The binding site on the bacterial molybdate transport system regulatory protein poses a problem of mixed chemistry. Positively charged side chains lie among exposed aliphatic and aromatic groups and glycine-rich stretches of accessible backbone. A binder that covers such a surface displaces water from all of them, and must make up for the hydrogen bonds lost.

The target sequence is: MARRAAPKEGGNSVGLDKKLIVHCKVWVEDDTGALVFGAGRLRILEAVERAGSIIGAAKELGMSYSAVWGKIRATEERLGCPVLNKKIGGIKGGGSALTPFAKDLLERFRTLEERTQEAAERIFEDIFGKSSLPGSP

The starting design, an 88-residue minibinder with three helices and a very acidic loop between the first two, is: DDEEKVKEYAINLLEKYDGFNYDYDDDDDDDWDDEDDQNNENYKKFDKVMEFLKKELHKYYDKPDDKEMDSFFDDIFDAFQKQKKDLQ

Co-folded model of the target and the binder:
């Protein structure tokens, strides 16, 4: 007779006062340690998708055009492929749109963020919900 | 044509801003700080050139929208950066 029933049913973080919330950040680096993609690049590309232009994205984000453009170009260099379609240059051009690759990347990264956050919440409950918080500073 | 003349003028204007070397910042994307962007002297100079070019284009083209300006500026920046790389 080694085991009794599992810990209390419905046991959760009640002992934690339910005011503690875990958060996590996720980013992707290449094997040299260079940042390839993360939350900031995600926000930039999402803004371009909404605005249809880098200028519009910069306005929406409160960033300078040069900063948005530079971060996009760095992302493309590190990924090794375009994230924006350059359809037509010049004044009569059609602006900027995400490539199919960039759209797929955004969806995959959003999923990674969501699943990682959900996992962090479960881990936080398991570690902090079953024991008293340490009393020592 | 008029568009090509404006592009050539823009490239010359960018070169005129002494010390401007359009080099991508290799910032940590996840800890990006808007203050660093706003205080970057090269970005400030670059943005001034862009505002000037926008005003000059309005003299030749009836109110280009953001998407049209976007393509135009992207062409200018690519040409400027390519010139710098070719000189290395």
């Amino acid at each position: 007779m080694a085991r009794r029933a599992a810990p209390k049913e419905g046991g959760n973080s009640v002992g934690l006062d339910k005011k503690l919330i875990v958060h996590c950040k996720v980013w992707v680096e290449d094997d040299t340690g260079a940042l390839v993609f993360g939350a900031g690049r995600l926000r930039i590309l999402e803004a371009v998708e909404r605005a249809g232009s880098i200028i519009g994205a910069a306005k929406e984000l409160g960033m300078s055009y040069s900063a948005v453009w530079g971060k996009i170009r760095a992302t493309e260099e590190r990924l090794g492929c375009p994230v924006l379609n350059k359809k037509i240059g010049g004044i009569k051009g059609g602006g900027s749109a995400l490539t199919p690759f960039a759209k797929d990347l955004l969806e995959r990264f959003r999923t990674l963020e969501e699943r990682t956050q959900e996992a962090a919440e479960r881990i936080f409950e398991d570690i902090f919900g079953k024991s008293s918080l340490p009393g020592s500073p | 044509d008029d568009e090509e003349k404006v592009k050539e003028y823009a490239i010359n204007l960018l070169e005129k801003y002494d010390g401007f070397n359009y080099d991508y910042d290799d910032d940590d994307d996840d800890d990006w700080d808007d203050e660093d962007d706003q205080n970057n002297e090269n970005y400030k100079k670059f943005d001034k050139v862009m505002e000037f070019l926008k005003k000059e284009l309005h003299k030749y083209y009836d109110k280009p929208d953001d998407k049209e300006m976007d393509s135009f500026f992207d062409d200018i920046f690519d040409a400027f950066q390519k010139q710098k790389k070719d000189l290395q």

All structures and binding outcomes here come from computation, and none has been measured. Each mutant is compared with the parent sequence, the best design up to that point.

## Mutant 1: position 31

With p.Asp31Glu, computed binding is essentially unchanged. In the parent sequence, this loop aspartate forms a salt bridge with target Lys25. Glutamate offers the same charge on a longer arm, but the mutant cannot be placed reliably, so the fate of the bridge is unknown. Asp31 stays.

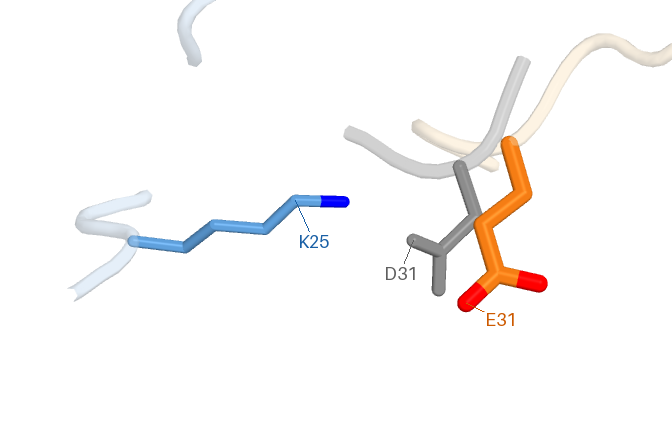
The p.Asp31Glu mutant is overlaid on the parent pose near target Lys25, with the old side chain gray, the new one orange and the target residue blue. Dashes in these pictures mark polar contacts in a single prediction; the description keeps to bonds found in a majority of the models.

## Mutant 2: position 27

The mutation p.Asp27Gln also leaves computed binding about level and is not kept. Binder Asp27, in the same loop, only grazes target Leu35. Glutamine removes a charge, but its contacts are unclear because the modelled pose is uncertain.

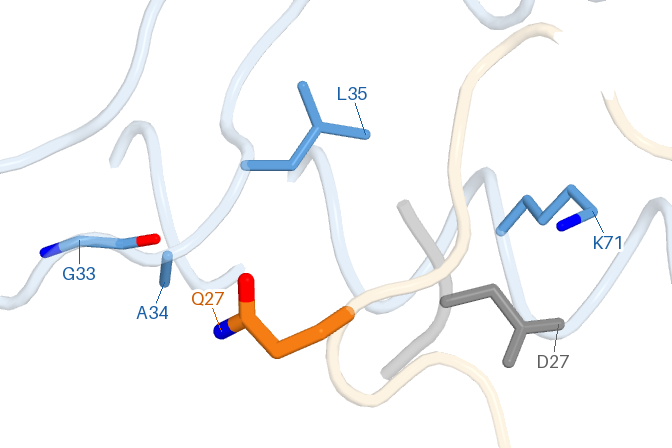
The p.Asp27Gln site is shown with target Gly33, Ala34, Leu35 and Lys71.

## Mutant 3: positions 25, 38, 47 and 81

For p.Asp25Gly + p.Gln38Glu + p.Asp47Leu + p.Gln81Leu, computed binding goes up sharply. On binder helix 3, Gln81 merely brushes target Trp69, whereas Leu81 nestles against Tyr65, Ser66 and Trp69, a largely aromatic patch suited to a nonpolar side chain. In the binder loop, position 25 gains a light touch on target Gly70 as glycine. On helix 2, Leu47 gives up the aspartate's faint contacts with target Ser64, Tyr65 and Ser66, and position 38 has no lasting partner before or after.

The binder also shifts. Its Asn21 and Asp27 gain backbone hydrogen bonds to target Ser66 and Arg41 respectively, and its Asp28 pairs with target Arg78, while its Tyr22, Tyr43 and Phe46 lose earlier packing. Leu81 is a plausible contributor, but no mutation is isolated. All four enter the parent sequence.

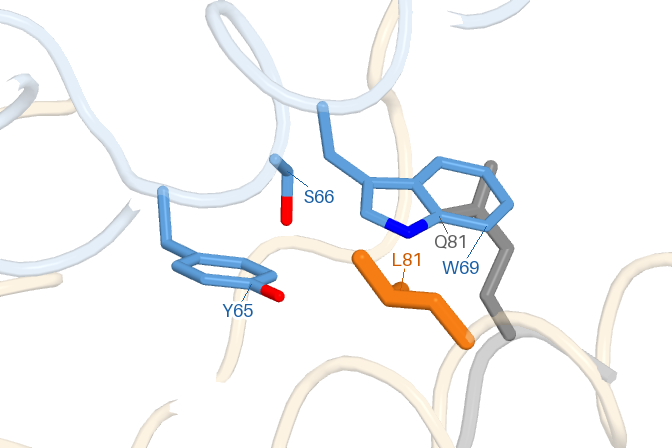
The p.Gln81Leu site is shown with target Tyr65, Ser66 and Trp69, with the old binder overlaid on the new pose.

## Mutant 4: position 29

Computed binding holds steady with p.Asp29Tyr. The loop aspartate skims target Leu35, Arg41 and Lys71, while the tyrosine packs against and hydrogen-bonds to target Glu29. Binder Asp31 gains contacts, including a salt bridge to target Arg41, as binder Asp27 and Asp30 lose some. The loop seems to trade one arrangement for a comparable one, and the mutation is dropped.

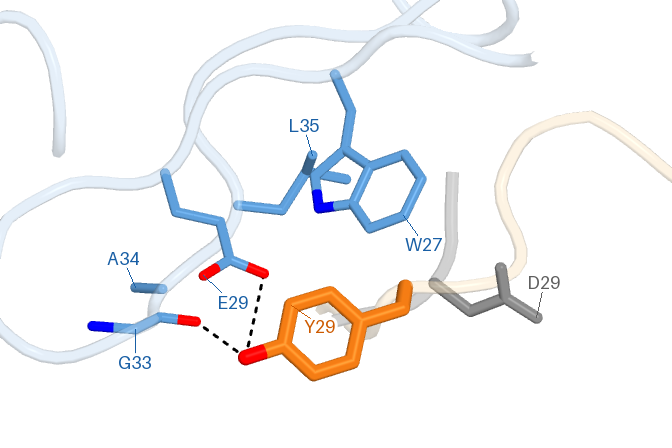
The p.Asp29Tyr site is shown with target Trp27, Glu29, Gly33, Ala34 and Leu35.

## Mutant 5: positions 32, 67, 72 and 74

With p.Trp32Ala + p.Lys67Thr + p.Phe72Trp + p.Asp74Ala, computed binding goes down steeply. In the parent sequence, Asp74 on helix 3 accepts hydrogen bonds from the backbone of target Ile54 and Ile55 and pairs with Lys86. Binder Trp32 rests on target Gly40 and Arg43, binder Phe72 rests on target Ile91, and binder Lys67 just reaches target Ala51.

Alanine can replace neither a carboxylate's hydrogen bonds nor an indole's broad surface, so both truncations are reasonable suspects. The mutant has no dependable pose, however, and the four effects cannot be separated. None is carried forward.

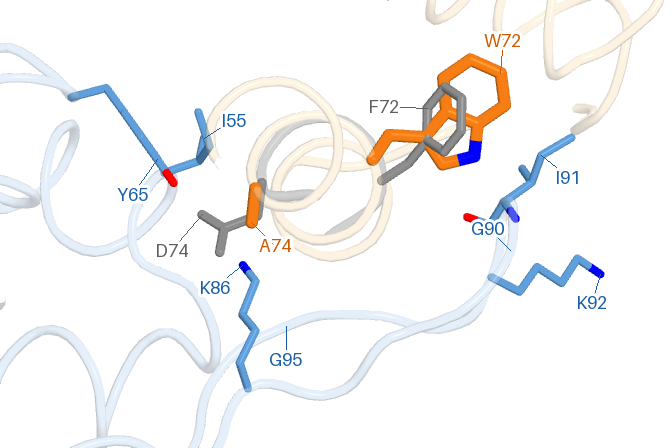
The p.Asp74Ala + p.Phe72Trp mutations are overlaid on the parent pose near target Ile55, Tyr65, Lys86 and Ile91.

## Mutant 6: position 85

After p.Lys85Leu, computed binding goes up. Lys85, near the end of binder helix 3, lies against target Trp69 and forms a salt bridge with Glu77, but also sits close to the positive charge of target Arg73. Leucine keeps the Trp69 contact and sheds the charge. Relief of repulsion and a better match to the indole probably outweigh the lost bridge. Leu85 joins the parent sequence.

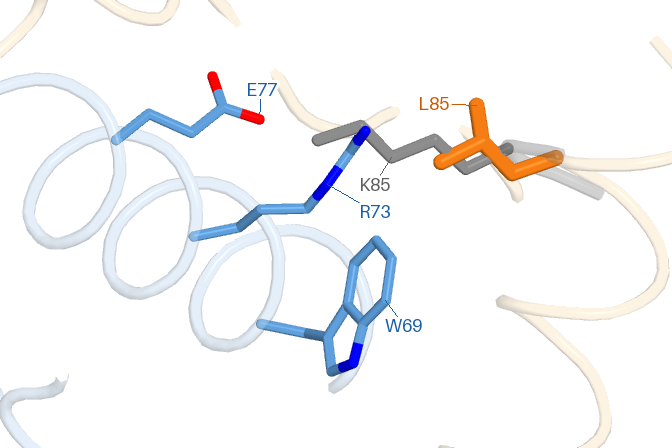
The p.Lys85Leu site is shown with target Trp69, Arg73 and Glu77.

## Mutant 7: positions 20, 73, 81 and 85

The set p.Phe20His + p.Phe73Tyr + p.Leu81Lys + p.Leu85Ile sends computed binding far down and is discarded. In the parent sequence, Phe20 grazes target Ser66, Phe73 leans on target Ile55, and both leucines cover target Trp69. Lys81 would bring a charge onto the aromatic patch, a likely cost. The added hydroxyl at 73 or altered branching at 85 could also matter, and no reliable pose is available to decide.

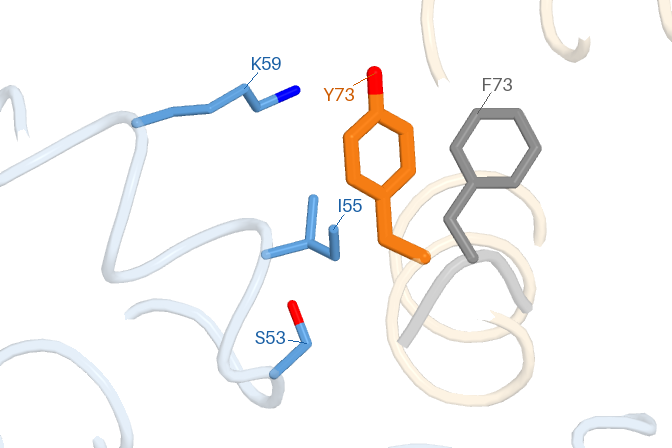
The p.Phe73Tyr mutation is overlaid on the parent pose near target Ser53, Ile55 and Lys59.

## Mutant 8: positions 3, 22, 39 and 71

Computed binding hardly moves with p.Glu3Asp + p.Tyr22Val + p.Asn39Asp + p.Ser71Gln. On helix 1, Asp3 preserves a hydrogen bond to the backbone of target Ile91, and loop position 22 remains marginal. Binder Asp39 loses the asparagine's bond to target Gly62, while Gln71 bonds to the target backbone at Gly52 instead of Gly94. Salt bridges appear elsewhere, to target Arg41 and Lys92, without net benefit. The parent sequence stands.

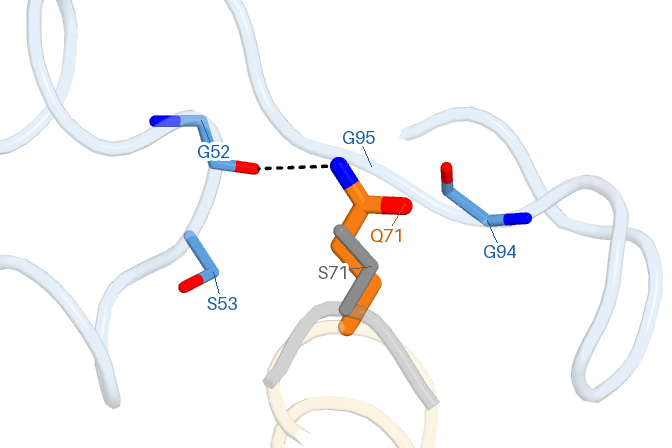
The p.Ser71Gln site is shown with target Gly52, Ser53, Gly94 and Gly95.

## Mutant 9: positions 3, 24, 31 and 39

With p.Glu3Tyr + p.Tyr24Leu + p.Asp31Asn + p.Asn39Leu, computed binding stays about the same. Binder Leu24 covers target Ser66, Trp69 and Gly70 as the tyrosine does, suggesting that the ring is optional. Binder Tyr3 exchanges a hydrogen bond for wider packing around target Ile91. Position 31 loses its bridge to target Lys25 and position 39 its bond to target Gly62, so these links appear minor or compensated. The set is not adopted.

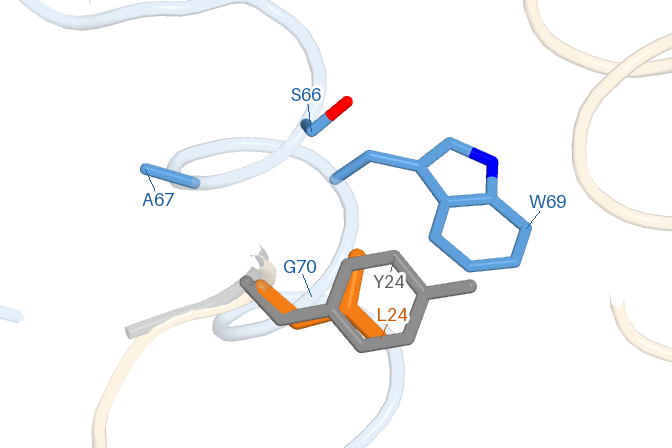
The p.Tyr24Leu site is shown with target Ser66, Ala67, Trp69 and Gly70.

## Mutant 10: positions 26, 42, 77 and 81

For p.Asp26Asn + p.Asn42Arg + p.Phe77Tyr + p.Leu81Gln, computed binding goes down by a wide margin, and the pose becomes uncertain. In the parent sequence, Phe77 packs against target Ile55 and Tyr65, a helical turn from Leu81. Tyrosine and glutamine make this face more polar, which may explain the loss. Binder Asp26, with a backbone hydrogen bond to target Lys71, and Asn42, lightly touching target Ser64, also change, making the binder less negative toward a basic site. All four mutations are rejected.

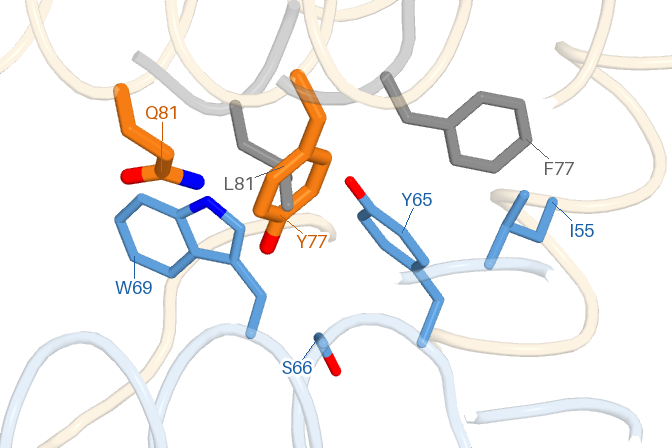
The p.Phe77Tyr + p.Leu81Gln sites are shown with target Ile55, Tyr65, Ser66 and Trp69.

## Mutant 11: positions 27, 49 and 71

With p.Asp27Gly + p.Val49Thr + p.Ser71Gly, computed binding goes up. Binder Gly27 gives up packing on target Ala74 and a salt bridge to Arg78, yet retains backbone hydrogen bonds to Arg41 and Arg78. Its neighbour Asp26 gains a backbone bond to target Arg78. On helix 3, the bond from Ser71 to target Gly94 gives way to a bond between the main chains of binder Gly71 and target Gly95, on which binder Asp74 now packs.

Glycine may allow a closer approach or an easier backbone conformation. Position 49 stays off the interface, but individual contributions are unresolved. All three mutations pass into the parent sequence.

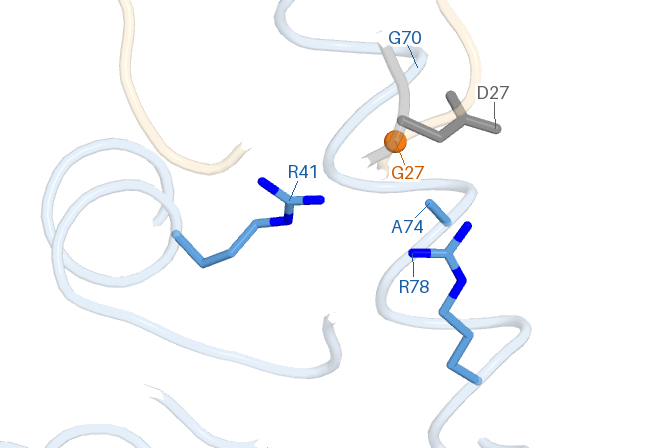
The p.Asp27Gly site is shown with target Arg41, Gly70, Ala74 and Arg78.

## Mutant 12: position 32

The mutation p.Trp32Phe makes no appreciable difference to computed binding. The loop tryptophan contacts target Gly40, Arg43, Ile44, Leu61 and Met63 and hydrogen-bonds to the Leu61 backbone. Phenylalanine, smaller and lacking a ring NH, retains only Met63. The contacts do not explain why this costs so little. Trp32 remains.

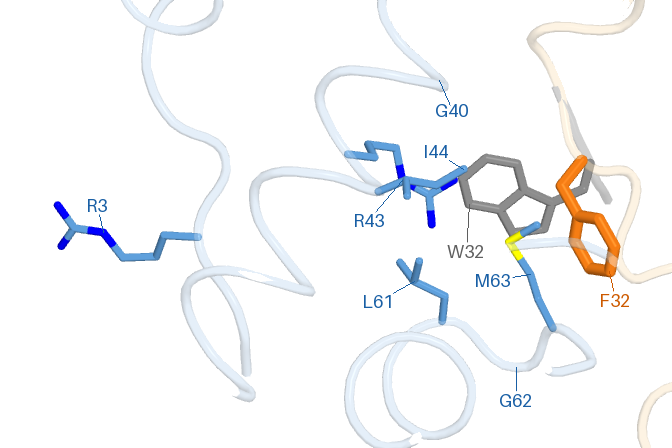
The p.Trp32Phe site is shown with target Gly40, Arg43, Ile44, Leu61 and Met63.

## Mutant 13: positions 50, 66 and 73

Computed binding is little changed by p.Met50Leu + p.Asp66Glu + p.Phe73Leu. Leu50 on helix 2 keeps the methionine's contact with target Ile55 and adds Lys59, which also pairs with binder Glu66. Binder Leu73 scarcely reaches target Ile55, where the phenylalanine packs. Gains and losses may cancel, and the parent sequence is retained.

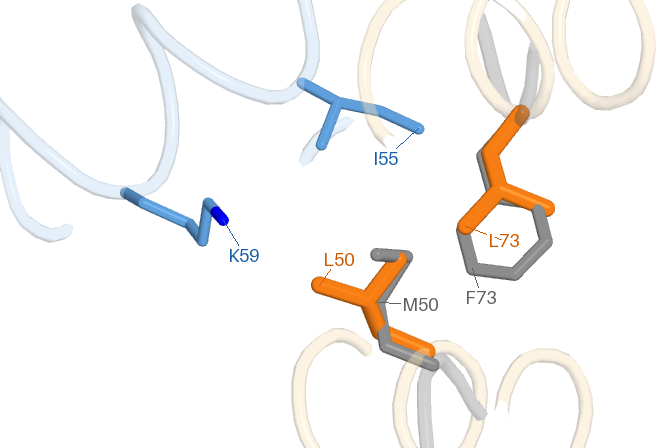
The p.Met50Leu + p.Phe73Leu sites are shown with target Ile55 and Lys59.

## Mutant 14: position 66

On its own, p.Asp66Glu leaves computed binding level. Asp66 on helix 3 has no steady partner, whereas the longer glutamate reaches target Lys59. The new salt bridge may only repay the cost of desolvating and ordering its side chains, and binder Trp32 also loses packing on target Leu61. Asp66 is kept.

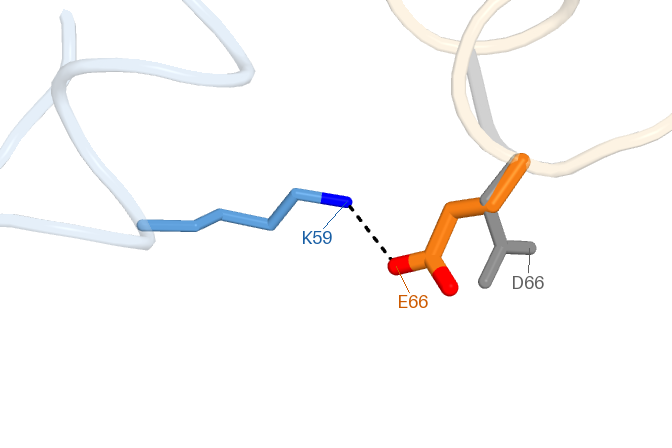
The p.Asp66Glu site is shown with target Lys59.

## Mutant 15: position 62

With p.Asp62Pro, computed binding is again much the same. Neither residue engages the target from the loop between helices 2 and 3, which may be why proline's rigidity is tolerated. Binder Leu85 loses contact with target Arg73 at no evident cost. The mutation is left behind.

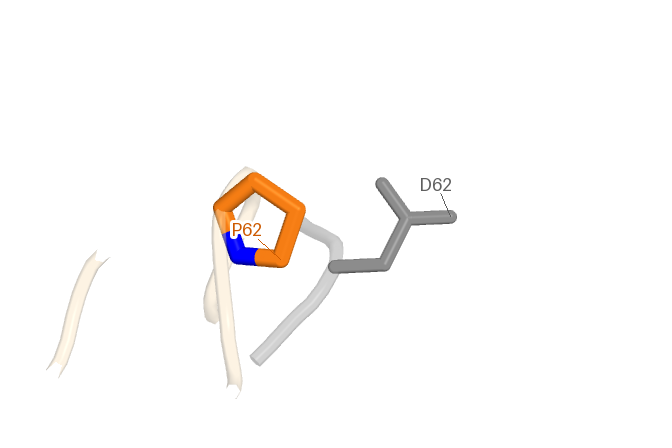
The p.Asp62Pro site is shown with the old binder overlaid on the new pose and no target residue near enough to draw.

## Mutant 16: position 3

Taken alone, p.Glu3Asp has no clear effect on computed binding. Binder Glu3 rests against target Ile91, while the shorter aspartate touches Gly90 and hydrogen-bonds to the Ile91 backbone. Contacts with target Gly62 and Arg73 lapse elsewhere. This end of helix 1 appears permissive, and Glu3 stays.

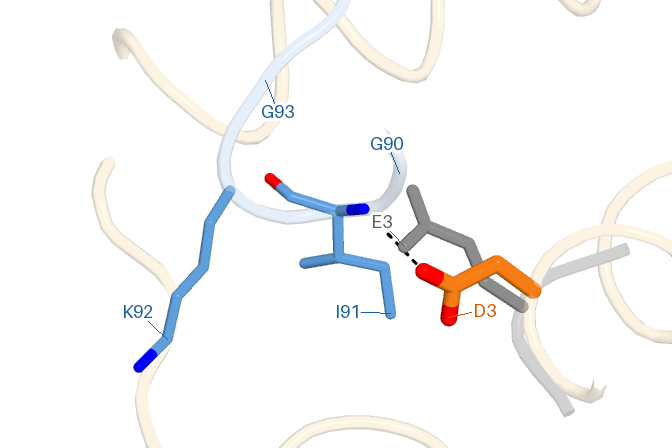
The p.Glu3Asp site is shown with target Gly90, Ile91, Lys92 and Gly93.

## Mutant 17: positions 27, 32 and 41

For p.Gly27Asp + p.Trp32Phe + p.Glu41Ile, computed binding remains about where it is. The binder's restored Asp27 touches target Ala74 and keeps the backbone bond to Arg41, but positions 26 and 27 lose theirs to target Arg78. Binder Phe32 covers only target Gly62 and Met63, and position 41 on helix 2 remains without a partner. The result hints that Gly27 alone does not account for the gain in mutant 11. The parent sequence is unchanged.

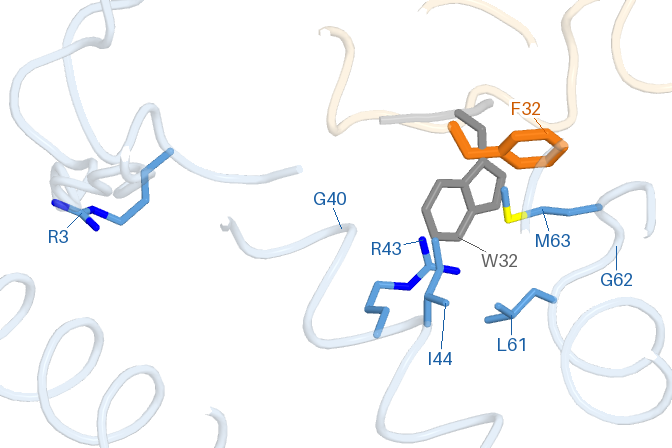
The p.Trp32Phe site in this mutant is shown with target Gly40, Arg43, Ile44, Leu61, Gly62 and Met63.

## The design and its site

The best design overall is mutant 11, with computed binding far above that of the start and a confidently predicted interface. It carries p.Asp25Gly + p.Asp27Gly + p.Gln38Glu + p.Asp47Leu + p.Val49Thr + p.Ser71Gly + p.Gln81Leu + p.Lys85Leu.

Its sequence is: DDEEKVKEYAINLLEKYDGFNYDYGDGDDDDWDDEDDENNENYKKFLKTMEFLKKELHKYYDKPDDKEMDGFFDDIFDAFLKQKLDLQ

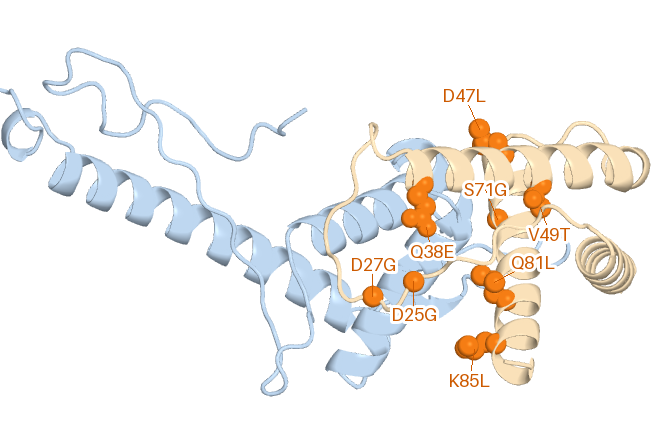
The whole final complex is shown with the target pale blue, the binder pale orange and side chains that differ from the start as orange spheres.

The predictions favor a nonpolar face on binder helix 3, with Phe77, Leu81 and Leu85 spanning target Ile55, Tyr65 and Trp69, supported by binder Phe46, Met50 and Phe73. Only Leu85 shows its benefit in isolation, although both mutants that replace Leu81 with a polar or charged residue fare much worse.

Beside this face, the favored design puts a carboxylate at position 74 against the backbone of target Ile54 and Ile55, and a glycine at 71 against target Gly95. Its acidic, glycine-containing loop meets target Arg41, Lys71 and Arg78 through both backbone and side chains. Binder position 32 accepts either tryptophan or phenylalanine, and positions 3, 24, 31 and 39 tolerate the substitutions tried.

The predictions argue against lysine at 85, next to target Arg73. With less certainty, because the mutations come in groups, they disfavor added polarity at 77 and 81 and truncation of Trp32 and Asp74. Extra salt bridges at the margins bring no clear gain in computed binding.